# Side-chain substitutions in a minibinder against an archaeal nucleotidyl transferase domain

A surface that mixes exposed aromatic rings with charged groups poses a double problem: a binder must cover the rings without burying charges that have no partner. The site considered here, on an archaeal polymerase nucleotidyl transferase domain-containing protein, is such a surface. All structures and outcomes below are computed predictions, untested by experiment.

Target sequence: MSLDYFKEEWERRINMLKNARQYLKVIKRVCVNEISAECKVILFGSVARGNYRLDSDVDVLVIVPNIKDEWDRSKISVKLHKAINAWDPFEIHVITPEEYKNWYSKFIDIWEEIT

Starting binder, 92 residues: SLERLARLLEGSDLPPSDAFIVLPYYMYRRALRELGFASREAAIDFADLDEERREVARLLLGRIRRARRKIDRFPRRRRRRAERILREADRQ

Predicted structure:
Amino acid sequence: MSLDYFKEEWERRINMLKNARQYLKVIKRVCVNEISAECKVILFGSVARGNYRLDSDVDVLVIVPNIKDEWDRSKISVKLHKAINAWDPFEIHVITPEEYKNWYSKFIDIWEEIT
Amino acid sequence: SLERLARLLEGSDLPPSDAFIVLPYYMYRRALRELGFASREAAIDFADLDEERREVARLLLGRIRRARRKIDRFPRRRRRRAERILREADRQ
């Protein structure tokens, strides 16, 4: 494994972490236009707190009403990753409003809605 | 069940940041099973999947591997706690 490969991957990650919100605005636009007009996108975790590290994820909630099953949920996640042409370091959690209210919100301290 | 997992996490002294590694890890494993994929990557015959199913399988397995690595790096007491919670949540 070459040092040039590690350097390129680290630079890519740093750039995406620094510019996470630009990517998330694309996610918001695609979700609203192609998935649900009621879509909400929330940045949370270390990027939202401002203390991310090189090995951090960009933690994103994408709240979509009327997810029918796990295929629907997974396909939406794949679609959004493709829309930004990026997988790592983004962790896109596609969830329902009920899942957010009942389970996810309890473990989130600092967050920012992407508009 | 997800409700049982959430309750166990709320009742634990795991910090919220660790809980938000454990909760999605459980969700991804459950999703893999519900979609009919083998629980181990080596058991999945990717050549037999259509493109859409391949993309979904790769997504879920990647998420599971990353979450597993994060849990493995928990301090010993927190890792043991997380493992106990996951086992308890899987019991029916």

Binder helix 1 lies against target Trp103, Lys106 and Phe107. Helix 2 runs from target Phe107 and Tyr104 past His93 to Glu70, while helix 3 follows the target helix bearing Trp71 and Val78 and reaches loop residue Asp57. Each variant is built on the current lead, initially the starting design, and its mutations are kept only if predicted binding improves.

## 1. A31Q, V56A

A31Q with V56A is predicted to be unfavorable for binding. Binder Gln31 keeps target Glu70 and adds Arg73, but Ala56 only grazes target Trp71 and Ser74, against which valine packed. Losing that branched side chain plausibly outweighs the gain.

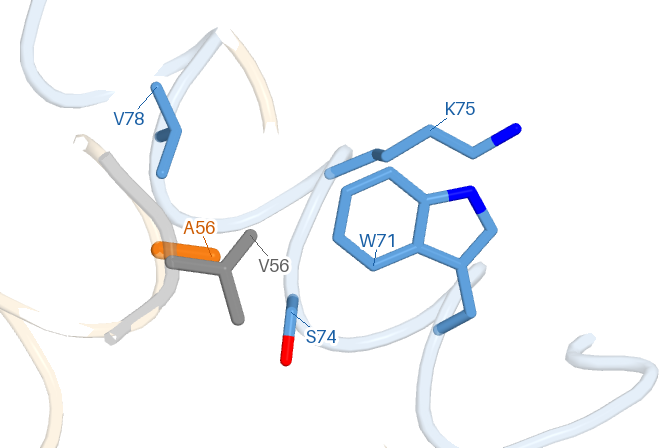
V56A beside target Trp71, Ser74, Lys75 and Val78, with the old side chain gray, the new one orange and target residues blue. In every panel, a dashed line is a polar contact in that particular model; a bond that most other predictions lack is treated as absent in the text.

## 2. F20S, A31Y, L59W

Set against the current lead, the F20S, A31Y, L59W variant has far inferior predicted binding. No reliable bound arrangement emerges, so its contacts are unknown. Serine removes the ring that binder Phe20 placed among target Phe44, His93, Tyr104, Phe107 and Ile108, while bulky rings replace the side chains facing target Glu70 and Val78. Either a cavity or crowding could be responsible.

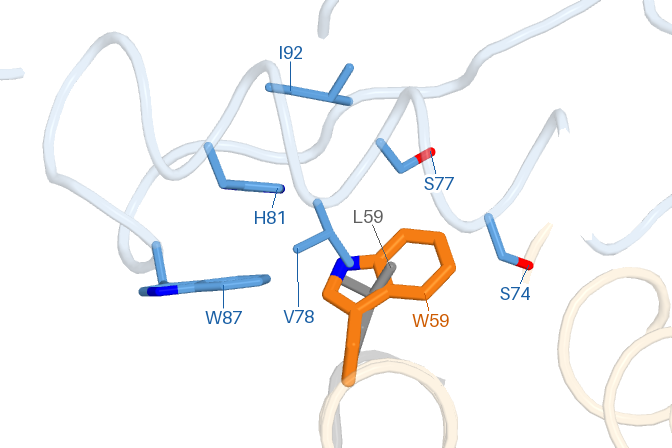
L59W with target Ser74, Ser77, Val78, His81, Trp87 and Ile92.

## 3. A31T, V56N, R63Y

With A31T, V56N and R63Y, the binder is expected to be much looser than the current lead. Binder Thr31 gains a hydrogen bond to target Glu70, Asn56 to Ser74 and the Lys75 backbone, and Tyr63 to the Ile92 backbone. Such bonds may not repay the cost of stripping water from polar groups, particularly where valine sat. Binder Glu10 also loses target Phe107, and binder Leu35 loses target Glu70.

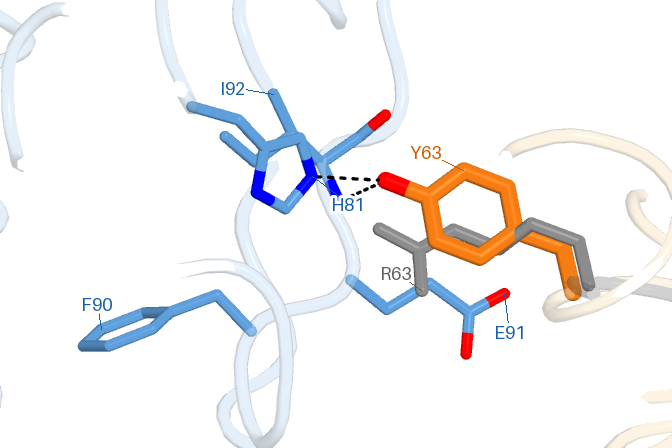
R63Y with target His81, Phe90, Glu91 and Ile92.

## 4. P16R, D48S, R63K

The modelled affinity of the P16R, D48S, R63K variant is higher than that of the current lead. Binder Lys63 keeps arginine's hydrogen bond to target His81 and adds a salt bridge to Glu91, on a target strand. Binder Arg16 rests on target Phe107 as proline did, and position 48 makes no lasting contact. The new charge pair is a plausible cause, though not isolated. All three mutations are carried forward.

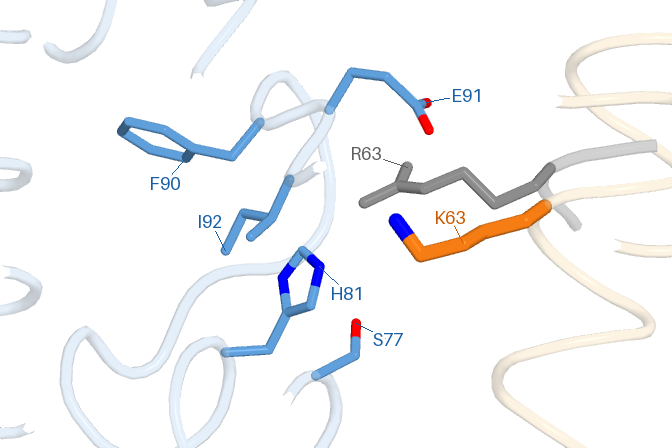
R63K with target Ser77, His81, Phe90, Glu91 and Ile92.

## 5. F20M, M27H

F20M with M27H is computed to be favorable. Binder Met27 simply lay against target Tyr104, whereas His27 hydrogen-bonds to Tyr104, Glu70 and Arg73. An imidazole both donates and accepts hydrogen bonds, which may suit this border between aromatic and charged surface. Flexible binder Met20 retains target Phe44, Tyr104 and Phe107, though not Ile108 in this model. Both mutations join the lead, their contributions unresolved.

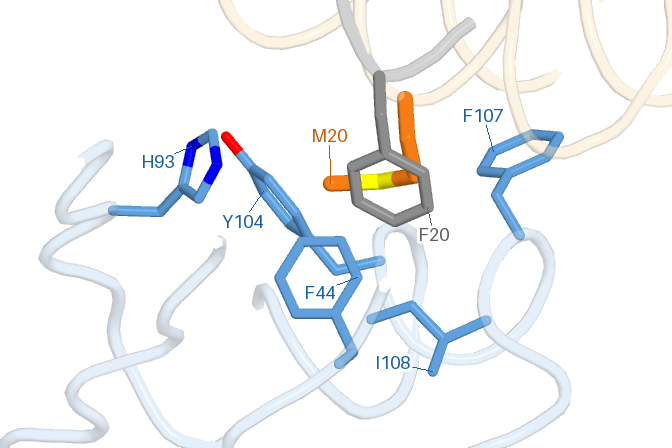
F20M with target Phe44, His93, Tyr104, Phe107 and Ile108.

## 6. L2M, A6V, Y28S, E34D

Compared with the current lead, the L2M, A6V, Y28S, E34D variant shows superior predicted binding. Binder Ala6 reached only target Trp103; valine also covers Lys106 and Phe107, probably burying more nonpolar surface. Binder Met2 stays on target Trp103, and Asp34 remains near the like charge of target Glu70.

Binder Ser28 gives up tyrosine's hydrogen bonds to target Glu91 and His93, while binder His27 trades its Glu70 bond and Arg73 packing for packing on target Trp103 and Tyr104. Better coverage of these rings may explain the result. All four mutations are kept.

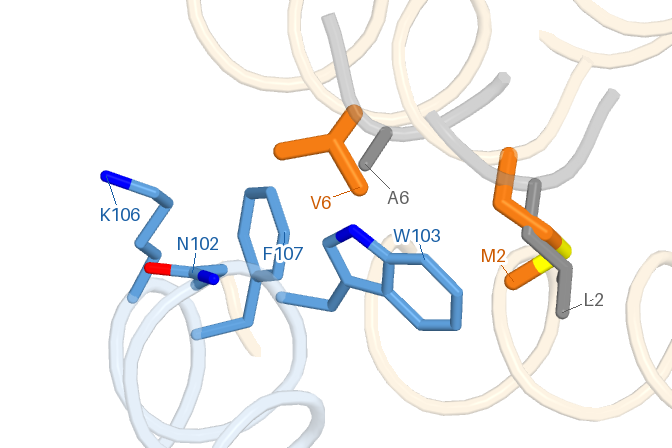
A6V and L2M with target Asn102, Trp103, Lys106 and Phe107.

## 7. P24A, R81T

P24A and R81T leave the binder predicted to be on par with the current lead. Binder Pro24 sat against target His93, whereas alanine only brushes His93 and Tyr104, suggesting that this packing contributes little. Binder position 81, in helix 4, has no stable target contact with either side chain.

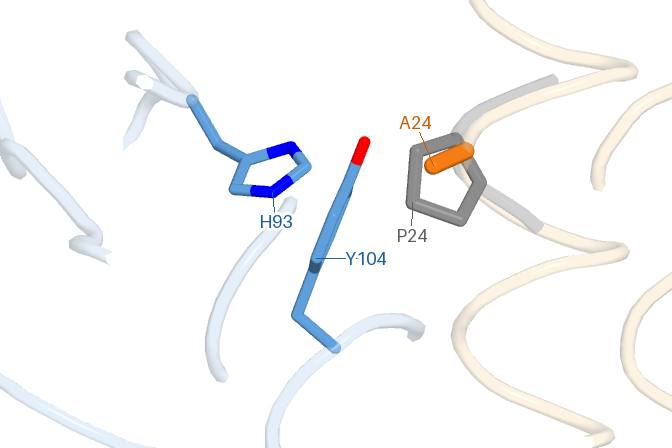
P24A with target His93 and Tyr104.

## 8. E3D, R4A, R53E

The computed affinity of the E3D, R4A, R53E variant is about the same as the current lead's. Binder Asp3 turns a marginal contact with target Trp103 into a hydrogen bond, and position 4 stays off the interface. Binder Glu53 lies against target Trp71 as arginine did, so this contact may depend on the side chain's methylene groups more than its charge.

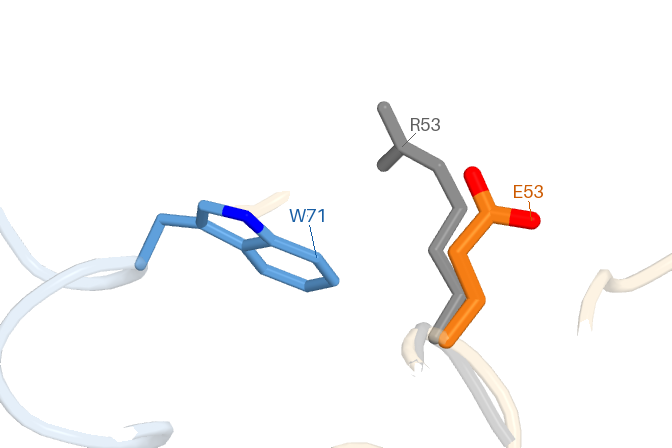
R53E with target Trp71.

## 9. G11A, R53E

G11A with R53E has no appreciable predicted effect. Binder position 11 does not engage the target before or after, and any helix stabilization from alanine brings no evident benefit. Binder Glu53 again preserves the contact with target Trp71.

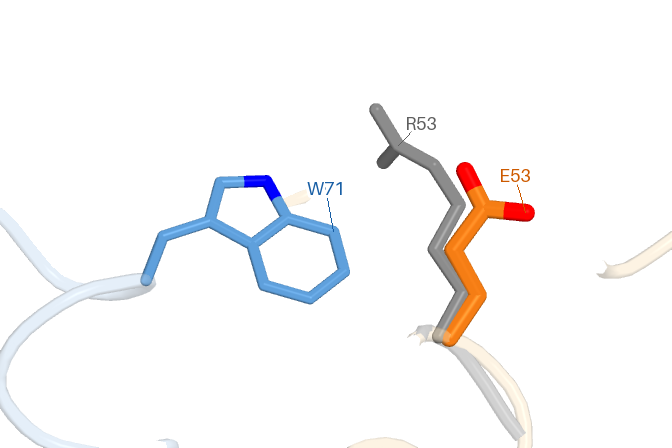
R53E beside target Trp71.

## 10. L9H, R16P, F37L, K70R

Against the current lead, modelled binding of the L9H, R16P, F37L, K70R variant is far inferior. Binder His9 and Pro16 still meet target Phe107, but binder Val6 and Glu10 lose packing on target Lys106, and Glu10 on Phe107 too. A polar ring replacing leucine may unsettle helix 1. Binder Arg70 adds a salt bridge to target Asp59 alongside Asp57 without rescuing the variant, and binder loop position 37 remains out of contact.

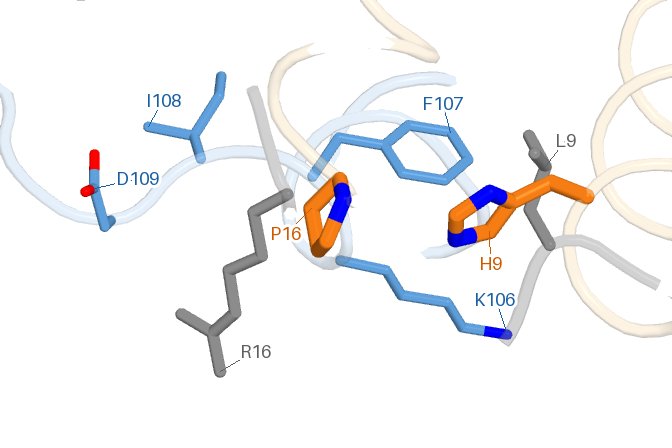
R16P and L9H with target Lys106, Phe107, Ile108 and Asp109.

## 11. S1G, P24A, F37M

With S1G, P24A and F37M, binding is expected to match the current lead's. Binder Ala24 again loosens the contact with target His93, and binder loop positions 1 and 37 make no persistent contact. A salt bridge appears between binder Arg73 and target Asp55, with no evident net gain.

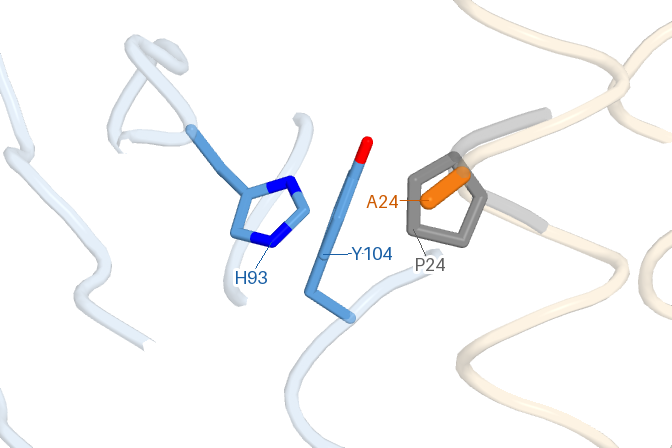
P24A beside target His93 and Tyr104.

## 12. A31Q, R53E

The predicted affinity of the A31Q, R53E variant is essentially that of the current lead. Binder position 31 switches from target Glu70 to Arg73, and position 53 stays on target Trp71. Tolerance of glutamine here points to V56A as the likelier liability in variant 1, although the backgrounds differ.

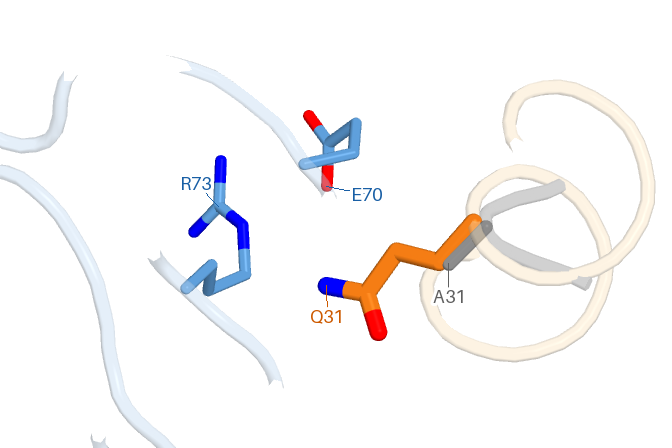
A31Q with target Glu70 and Arg73.

## 13. M2Q, L35A, R53S, K70L

Together, M2Q, L35A, R53S and K70L are predicted to be strongly unfavorable. Binder Ala35 keeps target Trp71 but loses Glu70, and binder Ser53 scarcely reaches that tryptophan. Binder Leu70 cannot form lysine's salt bridge to target Asp57, while Gln2 puts a polar amide on target Trp103. Poorer cover of both tryptophans and the missing charge pair could each contribute.

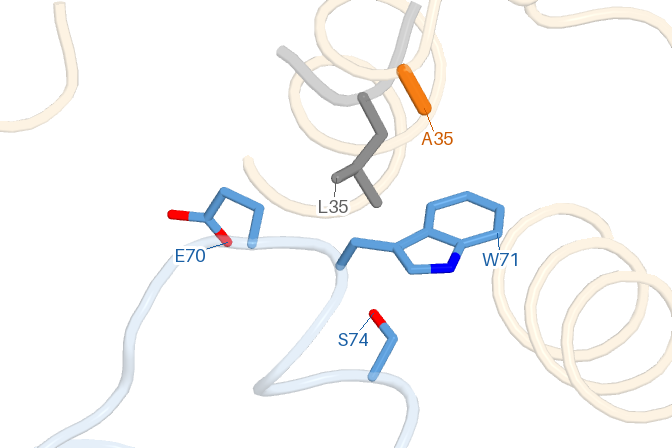
L35A with target Glu70, Trp71 and Ser74.

## 14. V6G, M20F, S28Y, D34E

Set against the current lead, the V6G, M20F, S28Y, D34E variant has inferior computed binding. Three mutations restore starting residues: binder Phe20 meets the same partners as Met20, which in this lead include target Ile108; Tyr28 regains its bond to target Glu91; and Glu34 stays near target Glu70. Binder Gly6 loses target Trp103, Lys106 and Phe107 altogether. Since glycine also destabilizes helices, it is a likely, though unproven, cause.

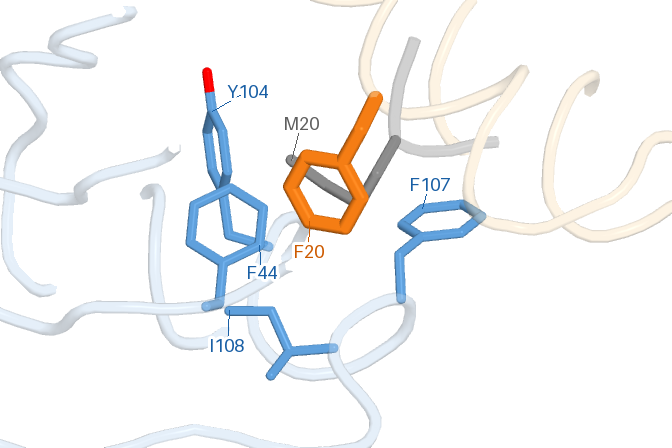
M20F with target Phe44, Tyr104, Phe107 and Ile108.

## 15. L9Q, L35F, K63D

L9Q, L35F and K63D give a binder predicted to be looser than the current lead. Binder Asp63 loses lysine's salt bridge to target Glu91 and its bond to the Ile92 backbone, as might be expected of a short acid near another acid. Binder Gln9 and Phe35 keep their predecessors' partners, but binder Val6 slips off target Lys106 and Phe107. As in variant 10, a polar residue at position 9 accompanies poorer helix 1 packing.

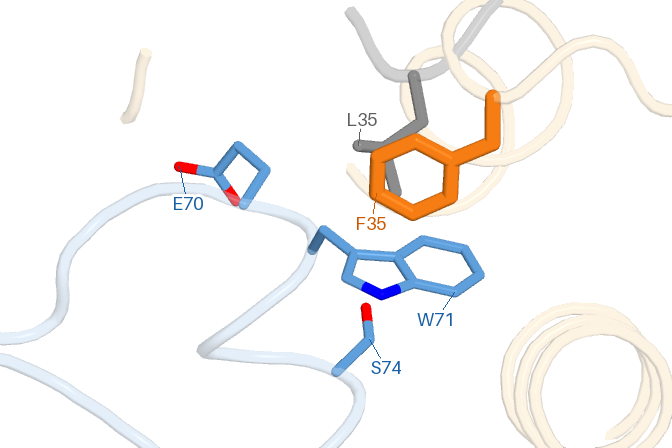
L35F with target Glu70, Trp71 and Ser74.

## 16. A19I, M20L, E52K

The modelled affinity of the A19I, M20L, E52K variant is about equal to the current lead's. Binder Ile19 stays on target Phe107, and Leu20 keeps all of methionine's partners, suggesting that this pocket accepts either aliphatic shape. Binder position 52, now positive, moves from target Lys75 to Trp71 at no apparent net cost.

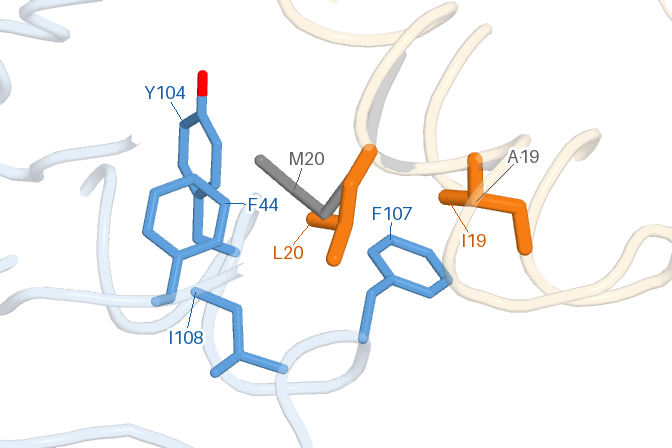
M20L and A19I with target Phe44, Tyr104, Phe107 and Ile108.

## 17. A31M, E52T, K63Y

A31M, E52T and K63Y are predicted to have no net effect. Binder Tyr63 forfeits the salt bridge but keeps the bond to the target Ile92 backbone, hydrogen-bonds to His81 and lies across Glu91, Ile92 and His93. These contacts may compensate, which suggests that tyrosine alone does not explain variant 3. Binder Met31 shifts from target Glu70 to Arg73, and Thr52 stays on target Lys75.

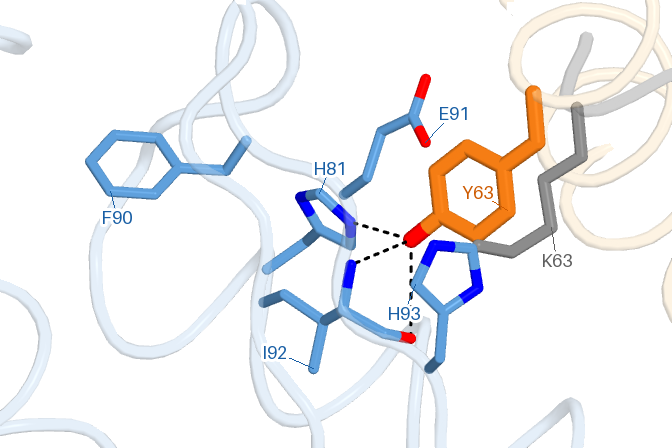
K63Y with target His81, Phe90, Glu91, Ile92 and His93.

## The final design and what the target favors

The best design is variant 6, predicted to bind far better than the start, with a confidently modelled interface. It carries L2M, A6V, P16R, F20M, M27H, Y28S, E34D, D48S and R63K.

Final sequence: SMERLVRLLEGSDLPRSDAMIVLPYYHSRRALRDLGFASREAAIDFASLDEERREVARLLLGKIRRARRKIDRFPRRRRRRAERILREADRQ

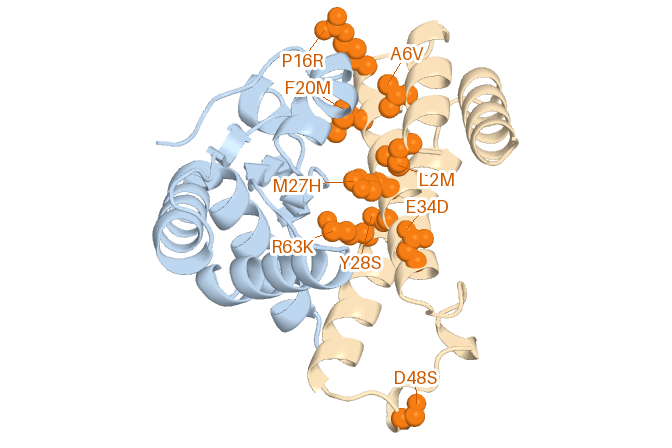
The final complex, with the target pale blue, the binder pale orange and side chains that differ from the start as orange spheres.

Because mutations were made in groups, preferences at single positions are inferences. The predictions favor nonpolar cover for target Trp103, Tyr104 and Phe107: binder Met2, Val6, Leu9 and Leu23, methionine or leucine at 20, and histidine at 27 to combine packing with hydrogen bonding. Around target Trp71 and Val78, they favor keeping binder Leu35, Val56 and Leu59. The target's acids are best met by positive side chains, with binder Lys63 and Arg66 at target Glu91 and binder Lys70 at target Asp57, although tyrosine can serve at 63.

Binder positions 24, 31, 52 and 53 tolerate some substitution. The predictions argue against shrinking the nonpolar side chains at 6, 20, 35 or 56, making 2, 9, 20 or 56 polar, placing an acid at 63, or removing the charge at 70. Added hydrogen bonds or salt bridges do not by themselves ensure better predicted binding, particularly when packing on the target's aromatic rings is lost.